The target is a bacterial polymerase beta nucleotidyltransferase domain-containing protein.

Target sequence: MKNKDRINSVSQLSVPIFKRNGVTYAAIFGSFVRSEEKIESDIDFLLEYNEGVSIFDVIGLKRELEEALGRKVDLVSLKYLNRNIRQRVLKEQVRIL

Starting minibinder sequence: MNEYDRLAEALKRILRERGIPDLKNVSVRSEDGLLHLYQNPDEDLTIRANPEEGLIYLDDGGREYVYRYPPSQ

The predicted pose of the binder on its target:
Amino acid sequence: MKNKDRINSVSQLSVPIFKRNGVTYAAIFGSFVRSEEKIESDIDFLLEYNEGVSIFDVIGLKRELEEALGRKVDLVSLKYLNRNIRQRVLKEQVRIL
Amino acid sequence: MNEYDRLAEALKRILRERGIPDLKNVSVRSEDGLLHLYQNPDEDLTIRANPEEGLIYLDDGGREYVYRYPPSQ
Repeated sequence: MKNKDRINSVSQLSVPIFKRNGVTYAAIFGSFVRSEEKIESDIDFLLEYNEGVSIFDVIGLKRELEEALGRKVDLVSLKYLNRNIRQRVLKEQVRIL
Repeated sequence: MNEYDRLAEALKRILRERGIPDLKNVSVRSEDGLLHLYQNPDEDLTIRANPEEGLIYLDDGGREYVYRYPPSQ
């Protein structure tokens, strides 16, 4: 229940931002979804992008999300997800978009 | 101007000067006081930044280049 409420809150704030910035897939993973986060821990997002999204767009997306969420975020591309952690991340992720 | 906006502006100039095309499917992560902007496993190109110090580090597989973009530029 508490974890579902936290995830729902992040989703409500972040999904509109993702959609207008060309994100086609978004999930939360890492300590946030494992309920291991400390107060003000970073939020890890696993993302896919439309073809036209550039590195400059992703830098701007990070800023916009951090302003909306009041927390630091890491944006990890699903396409280049580290092979050593891929299975764990894909199993633990909570898809929000 | 936000530090991320200044970073993006400086990076755009650097990539244009080096003839590097648009970089896509990127991860942007903070680790060890640095912002990790690009690492493509099919290329020997990595890009990291320290926005607080106005520094961009670009490694092309043979050499690391350091660019400064101070607030007054």

All structures and binding outcomes described here are computational predictions, and none was measured in an experiment.

The first variant, L15Y/L23V, scored far below the starting design. In the binder's first helix, Tyr15 reached target Ile55 as well as the Phe56 that leucine had touched. In the binder's loop, however, Leu23 had packed against Ile55 and hydrogen-bonded to it backbone to backbone, whereas the shorter valine only grazed it. Binder Val26 also lost its backbone hydrogen bond to target Tyr49. The loosened loop may have outweighed the added helix contact.

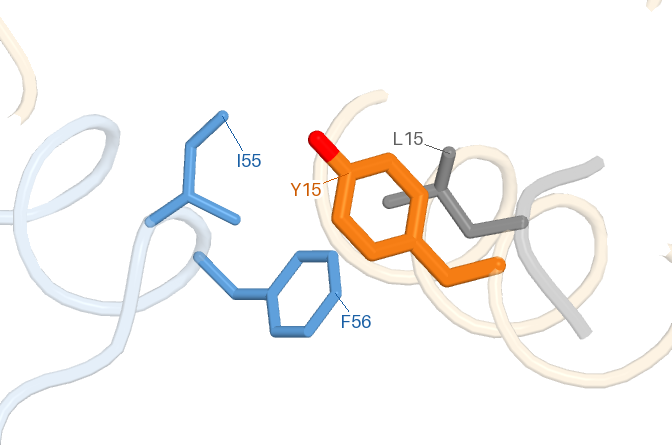
L15Y is shown beside target Ile55 and Phe56, with the old side chain in gray, the new one in orange and target residues in blue. Dashes in these pictures mark polar contacts in a single prediction; the description keeps to bonds found in a majority of the models.

With A8W/S30N, predicted binding was weaker. Tryptophan in the first helix rested on target Phe56, which Ala8 had hardly reached. On the binder's first strand, Asn30 kept serine's hydrogen bonds to target Lys62 and Asp74 and added one to the Val73 backbone. Yet binder Asp5 lost its salt bridge to target Arg63, and binder Val26 and Ser27 lost packing, suggesting that the larger residues were accommodated at their neighbors' expense.

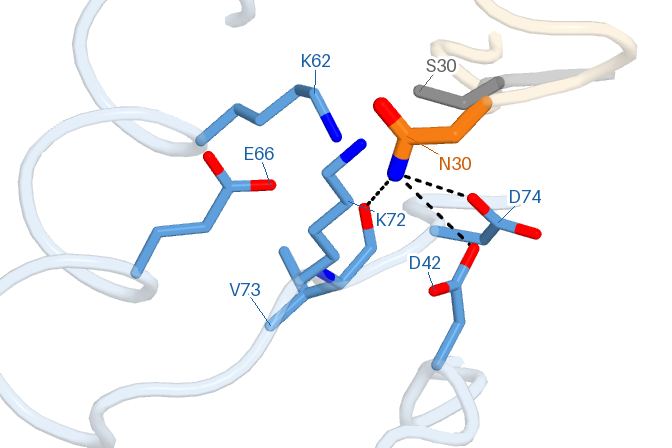
S30N is shown with nearby target residues, including Lys62, Val73 and Asp74.

The single replacement L11Y had a strongly negative predicted effect. Leu11, in the binder's first helix, had lain against target Ile55 and Phe56. With tyrosine there, the complex could not be modelled reliably, so its contacts are unknown. A larger ring ending in a polar hydroxyl probably fitted this hydrophobic site poorly.

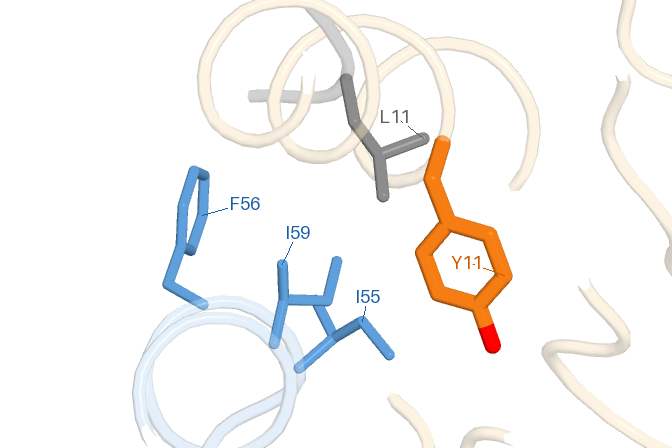
L11Y is shown with target Ile55, Phe56 and Ile59.

L23D/S30A ranked far worse than the starting design. Asp23 made no lasting contact with the target, as might be expected of a charge placed beside hydrophobic Ile55, and binder Asp22 took over the backbone bond to that residue. Ala30 kept the backbone bond to target Asp74 but lacked the hydroxyl that had bonded to Lys62. Binder Lys24 and Val26 lost hydrogen bonds too, pointing to a rearranged loop.

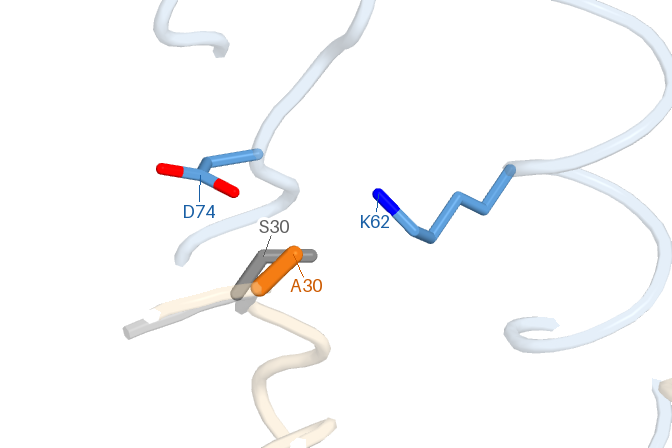
S30A is shown with target Lys62 and Asp74.

For L35E, on the binder's second strand, the predicted effect was neutral. Leucine's packing against target Lys62 became a salt bridge, while binder Tyr4 lost its hydrogen bond to target Glu66. Lysine offers both a hydrocarbon stem and a charged tip, which may explain why either partner served. Leu35 was retained.

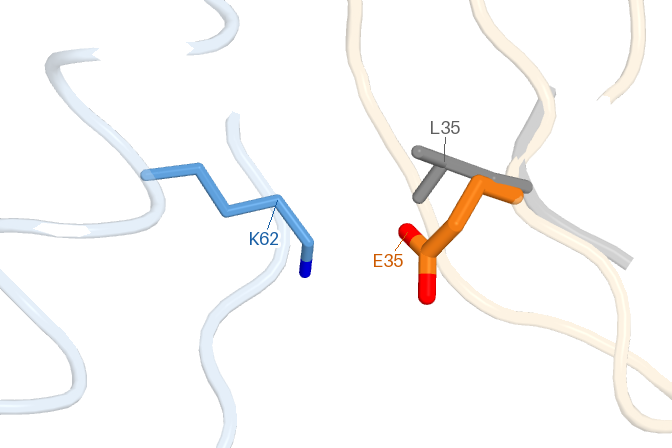
L35E is shown with target Lys62.

The modelled interface deteriorated sharply with V28N/P41F. On the first strand, Asn28 kept valine's backbone bond to target Leu75 and its packing on Val58 and Lys62, but this put a polar amide in largely nonpolar surroundings, a likely cost. In a binder loop, Pro41 had brushed target Tyr80, whereas phenylalanine found no stable contact. Binder Asn25 also lost its packing on Tyr80.

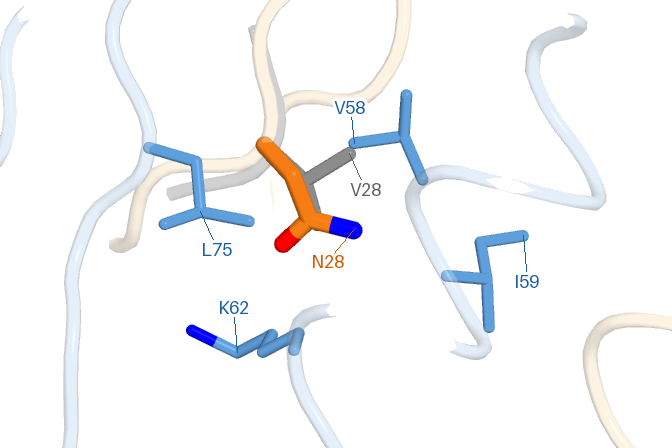
V28N is shown with target Val58, Ile59, Lys62 and Leu75.

N40P ranked better than the starting design and became the running best. This binder loop position packed against target Tyr80 both before and after, so no new contact explains the gain. Proline restricts the backbone and often sits well against aromatic rings, and either property may have helped.

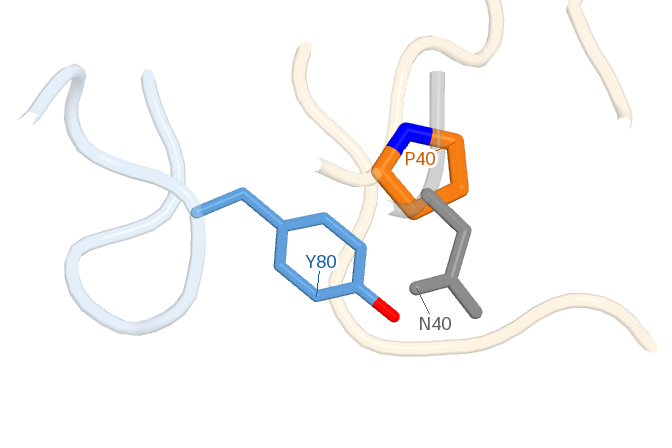
N40P is shown with target Tyr80.

V26W, made on this new background, gave much weaker predicted binding. Val26 had packed against target Ile55 and Val58 while its backbone bonded to Tyr49. Tryptophan kept only the Ile55 contact, and binder Leu23 lost both its packing and its backbone bond there. The indole was probably too large to let the loop lie against the target.

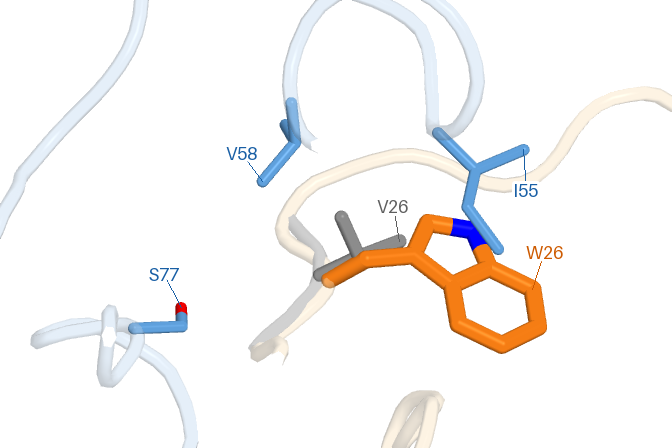
V26W is shown with target Ile55, Val58 and Ser77.

S30V/E43R scored far below the running best. Val30 preserved the backbone bond to target Asp74, and Arg43, in a binder loop, made no persistent contact where glutamate had skimmed target Tyr80. These small differences do not account for so large a decline, although valine's nonpolar branch may have been poorly suited to the charged surroundings of position 30.

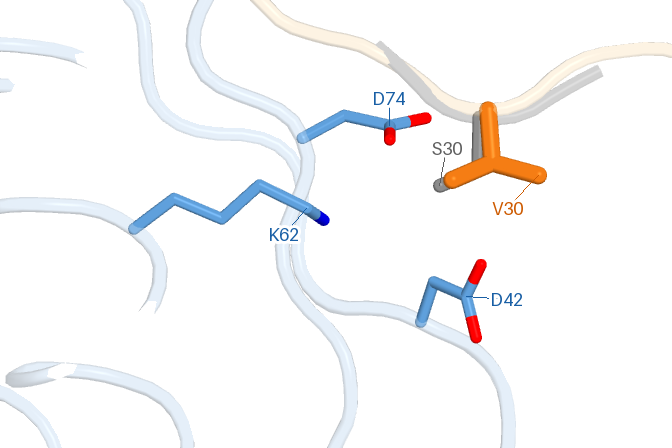
S30V is shown with target Asp42, Lys62 and Asp74.

The predicted effect of N25T/E43I was also strongly negative. In the binder's loop, Asn25 had packed on target Lys79 and Tyr80 and bonded through its backbone to Ser77. Threonine lay against Tyr49 and Tyr80 without that bond, and its binder neighbors Lys24 and Val26 lost their hydrogen bonds as well. Ile43 had no stable target contact. Branching close to the backbone at position 25 may have distorted the loop.

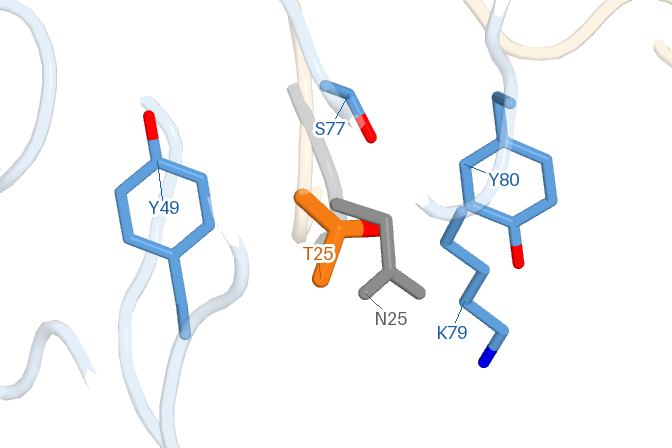
N25T is shown with target Tyr49, Ser77, Lys79 and Tyr80.

L23A alone ranked far worse than the running best. Alanine only skimmed target Val53, Ser54 and Ile55, losing both leucine's packing on Ile55 and the backbone bond to it. This variant isolated a position previously changed only in pairs. Together with the valine and aspartate results, it suggested that leucine's hydrophobic reach held the backbone in place for bonding.

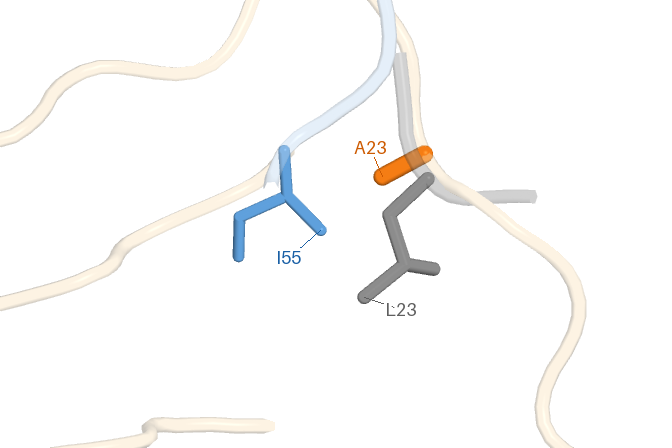
L23A is shown with target Ile55.

With K12R/K24Y the modelled interface improved, and both replacements entered the running best. Arg12 in the first helix packed on target Phe56, as lysine had. In the binder's loop, Tyr24 exchanged lysine's hydrogen bond to the target Glu51 backbone for packing along Gly52, Val53 and Ser54. A flat ring can cover such a stretch of small residues, and arginine can stack on an aromatic ring, but their contributions were not separated.

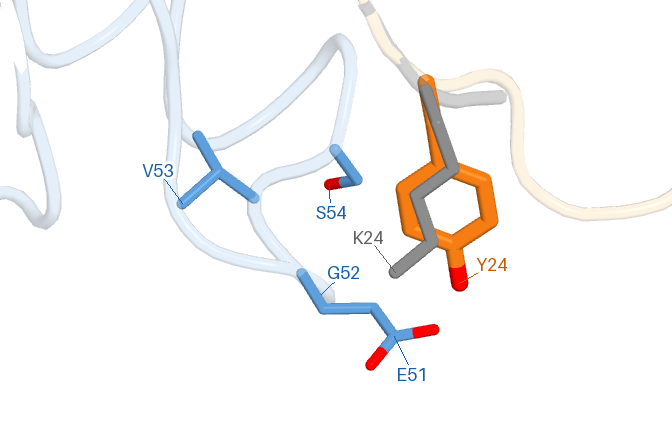
K24Y is shown with target Glu51, Gly52, Val53 and Ser54.

Predicted binding was much weaker for R12M/S27Y. Met12 still lay against target Phe56. In the binder's loop, Tyr27 kept the packing on target Val76 but lost serine's hydrogen bond to the Ser77 backbone. The backbone bonds from binder Asn25 to target Ser77 and from binder Val26 to target Tyr49 also disappeared, so the small serine may have supported the whole segment.

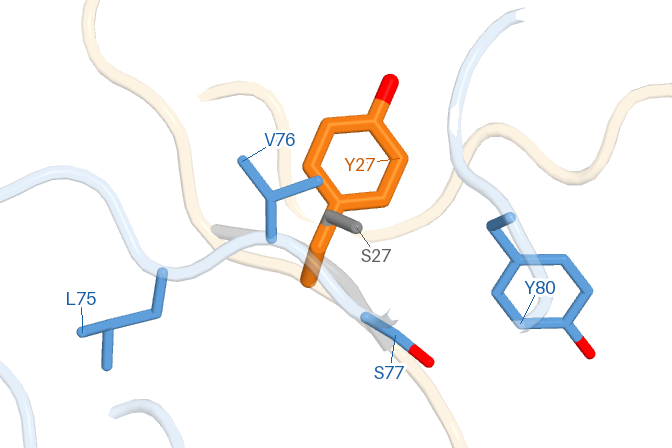
S27Y is shown with target Leu75, Val76, Ser77 and Tyr80.

V28I/R29Y, which changed adjacent residues of the first strand, scored above the running best and replaced it. Ile28 kept valine's contacts with target Val58, Lys62 and Leu75 and also reached Ile59. Tyr29 packed on target Asp74 as arginine had, and binder Ala8 now settled against Ile59. Fuller hydrophobic packing is a plausible explanation, though neither replacement was tested alone.

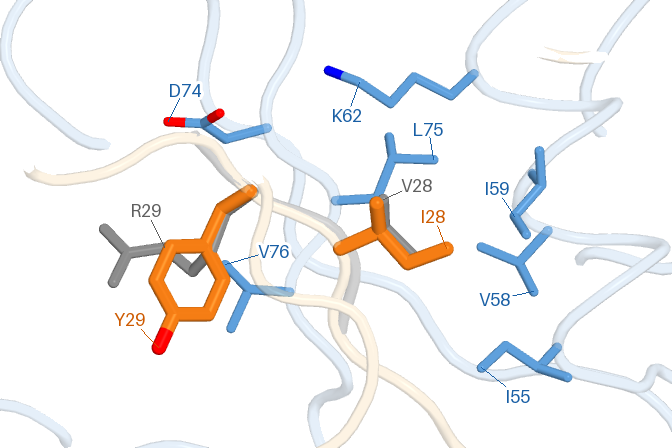
V28I/R29Y is shown with surrounding target residues, including Val58, Ile59, Lys62, Asp74 and Leu75.

A8L/L37F made the modelled interface deteriorate markedly. Both positions had packed on target Ile59. Leu8 in the helix now also touched target Phe56, and Phe37 on the second strand reached Ile55. Binder Val26, however, lost its packing on target Val58 and its bond to Tyr49. The extra bulk seems to have displaced the loop from an already well-filled site.

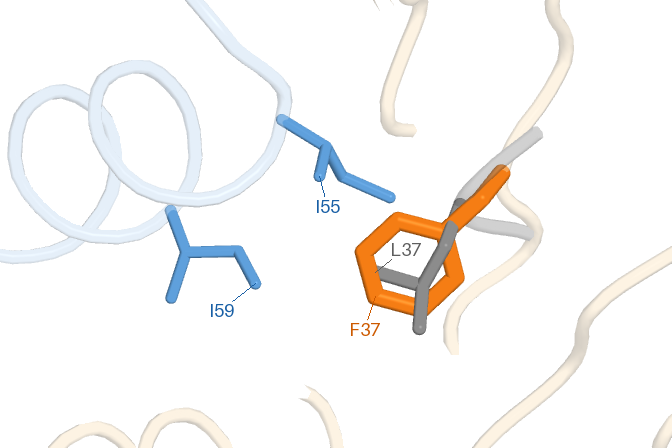
L37F is shown with target Ile55 and Ile59.

Y4N/L37Y ranked far worse than the running best. Tyr4, in the first helix, had spanned target Ile59, Lys62, Arg63 and Glu66 and hydrogen-bonded to the glutamate, whereas the short asparagine touched only Arg63. Tyr37 reached target Ile55 as phenylalanine had, and the bond from binder Val26 to target Tyr49 was again lost. Both reduced helix coverage and crowding at position 37 could have contributed.

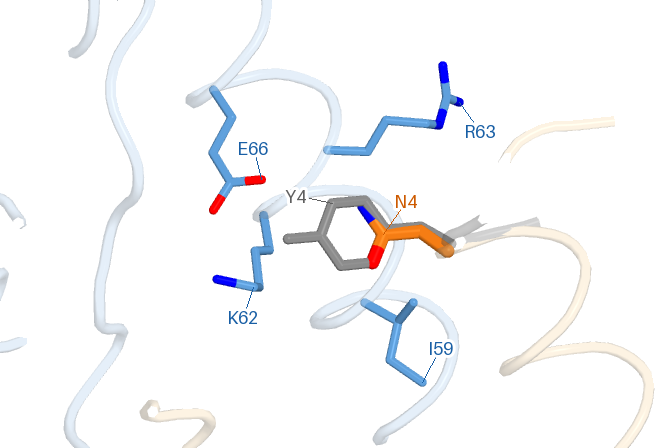
Y4N is shown with target Ile59, Lys62, Arg63 and Glu66.

N2D/S27L had a large negative predicted effect. Near the binder's amino terminus, Asp2 turned asparagine's packing on target Arg63 into a salt bridge, but it also lay close to the like-charged target Glu67. Leu27 packed on target Val76 without bonding to Ser77, and binder Asn25 and Val26 lost their backbone bonds. The same pattern had appeared with Tyr27, strengthening the case for serine here.

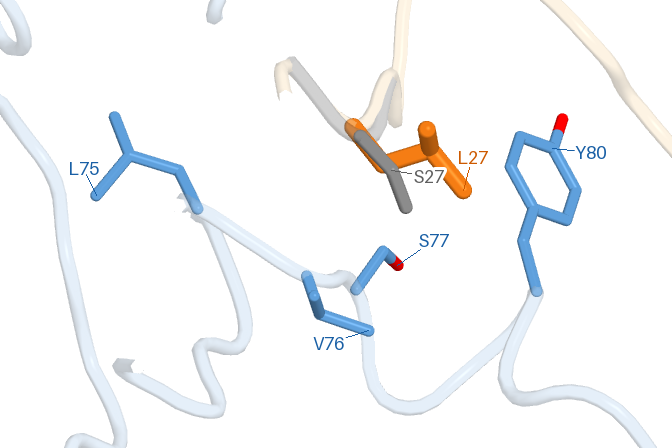
S27L is shown with target Leu75, Val76, Ser77 and Tyr80.

R12L/I28F scored far below the running best. Leu12 still packed on target Phe56, and Phe28 retained all of isoleucine's contacts, but binder Leu37 lost its packing on target Ile59. That change explains the result only in part. The ring may have crowded its neighbors, or arginine may have offered Phe56 something that leucine could not.

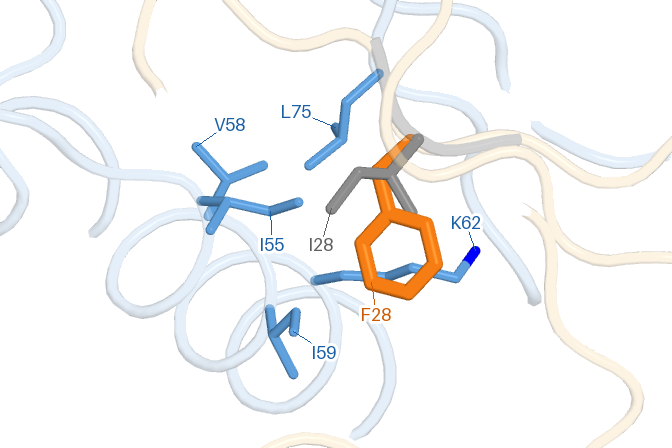
I28F is shown with target Ile55, Val58, Ile59, Lys62 and Leu75.

Y24F left predicted binding essentially unchanged. Phenylalanine covered target Gly52, Val53 and Ser54 just as tyrosine had, indicating that the hydroxyl added little at this binder loop position. Tyr24 was kept.

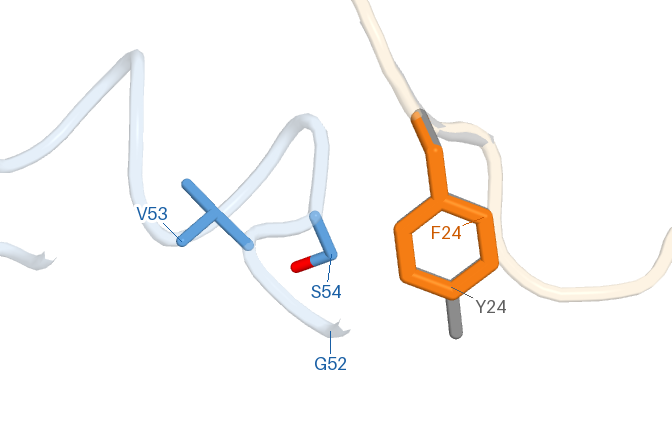
Y24F is shown with target Gly52, Val53 and Ser54.

The best design overall combined K12R/K24Y/V28I/R29Y/N40P. It ranked far better than the starting design, and its interface was predicted with confidence.

Final sequence: MNEYDRLAEALRRILRERGIPDLYNVSIYSEDGLLHLYQPPDEDLTIRANPEEGLIYLDDGGREYVYRYPPSQ

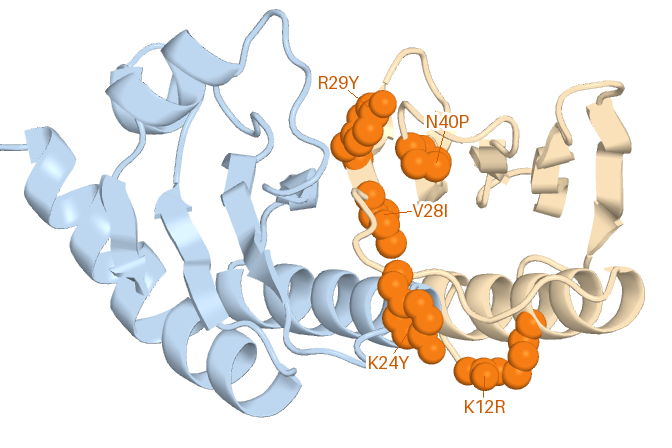
The whole final complex is shown with the target in pale blue, the binder in pale orange and the side chains that differ from the start as orange spheres.

For this target, the predictions favor closely fitted aliphatic side chains on the hydrophobic helix face formed by Ile55, Phe56, Val58 and Ile59. Binder Leu11, Leu23, Val26 and Ile28 filled this role, supported by Ala8, Leu15 and Leu37, with Arg12 resting on Phe56. They also favor a loop and strand that hydrogen-bond to target Tyr49, Ile55, Asp74, Leu75 and Ser77, mostly through the binder's backbone, with asparagine at position 25 and small, polar serines at 27 and 30.

Rings were favored around the edges of that core: binder Tyr4 across the target helix to Glu66, tyrosine or phenylalanine at 24 over target Gly52 to Ser54, and Pro40 against target Tyr80, while Tyr29 was accommodated beside target Asp74. Binder Asp5 supplied a counter-charge for target Arg63, and position 35 accepted leucine or glutamate.

The predictions argue against aromatic bulk at binder positions 11 and 26 and against shortening Leu23. Less certainly, since the evidence came from paired replacements, they disfavor larger residues at 8, 27 and 37, a polar or aromatic residue at 28, and a short one at 4. Added contacts generally did not compensate when the loop from 23 to 27 lost its hydrogen bonds to the target.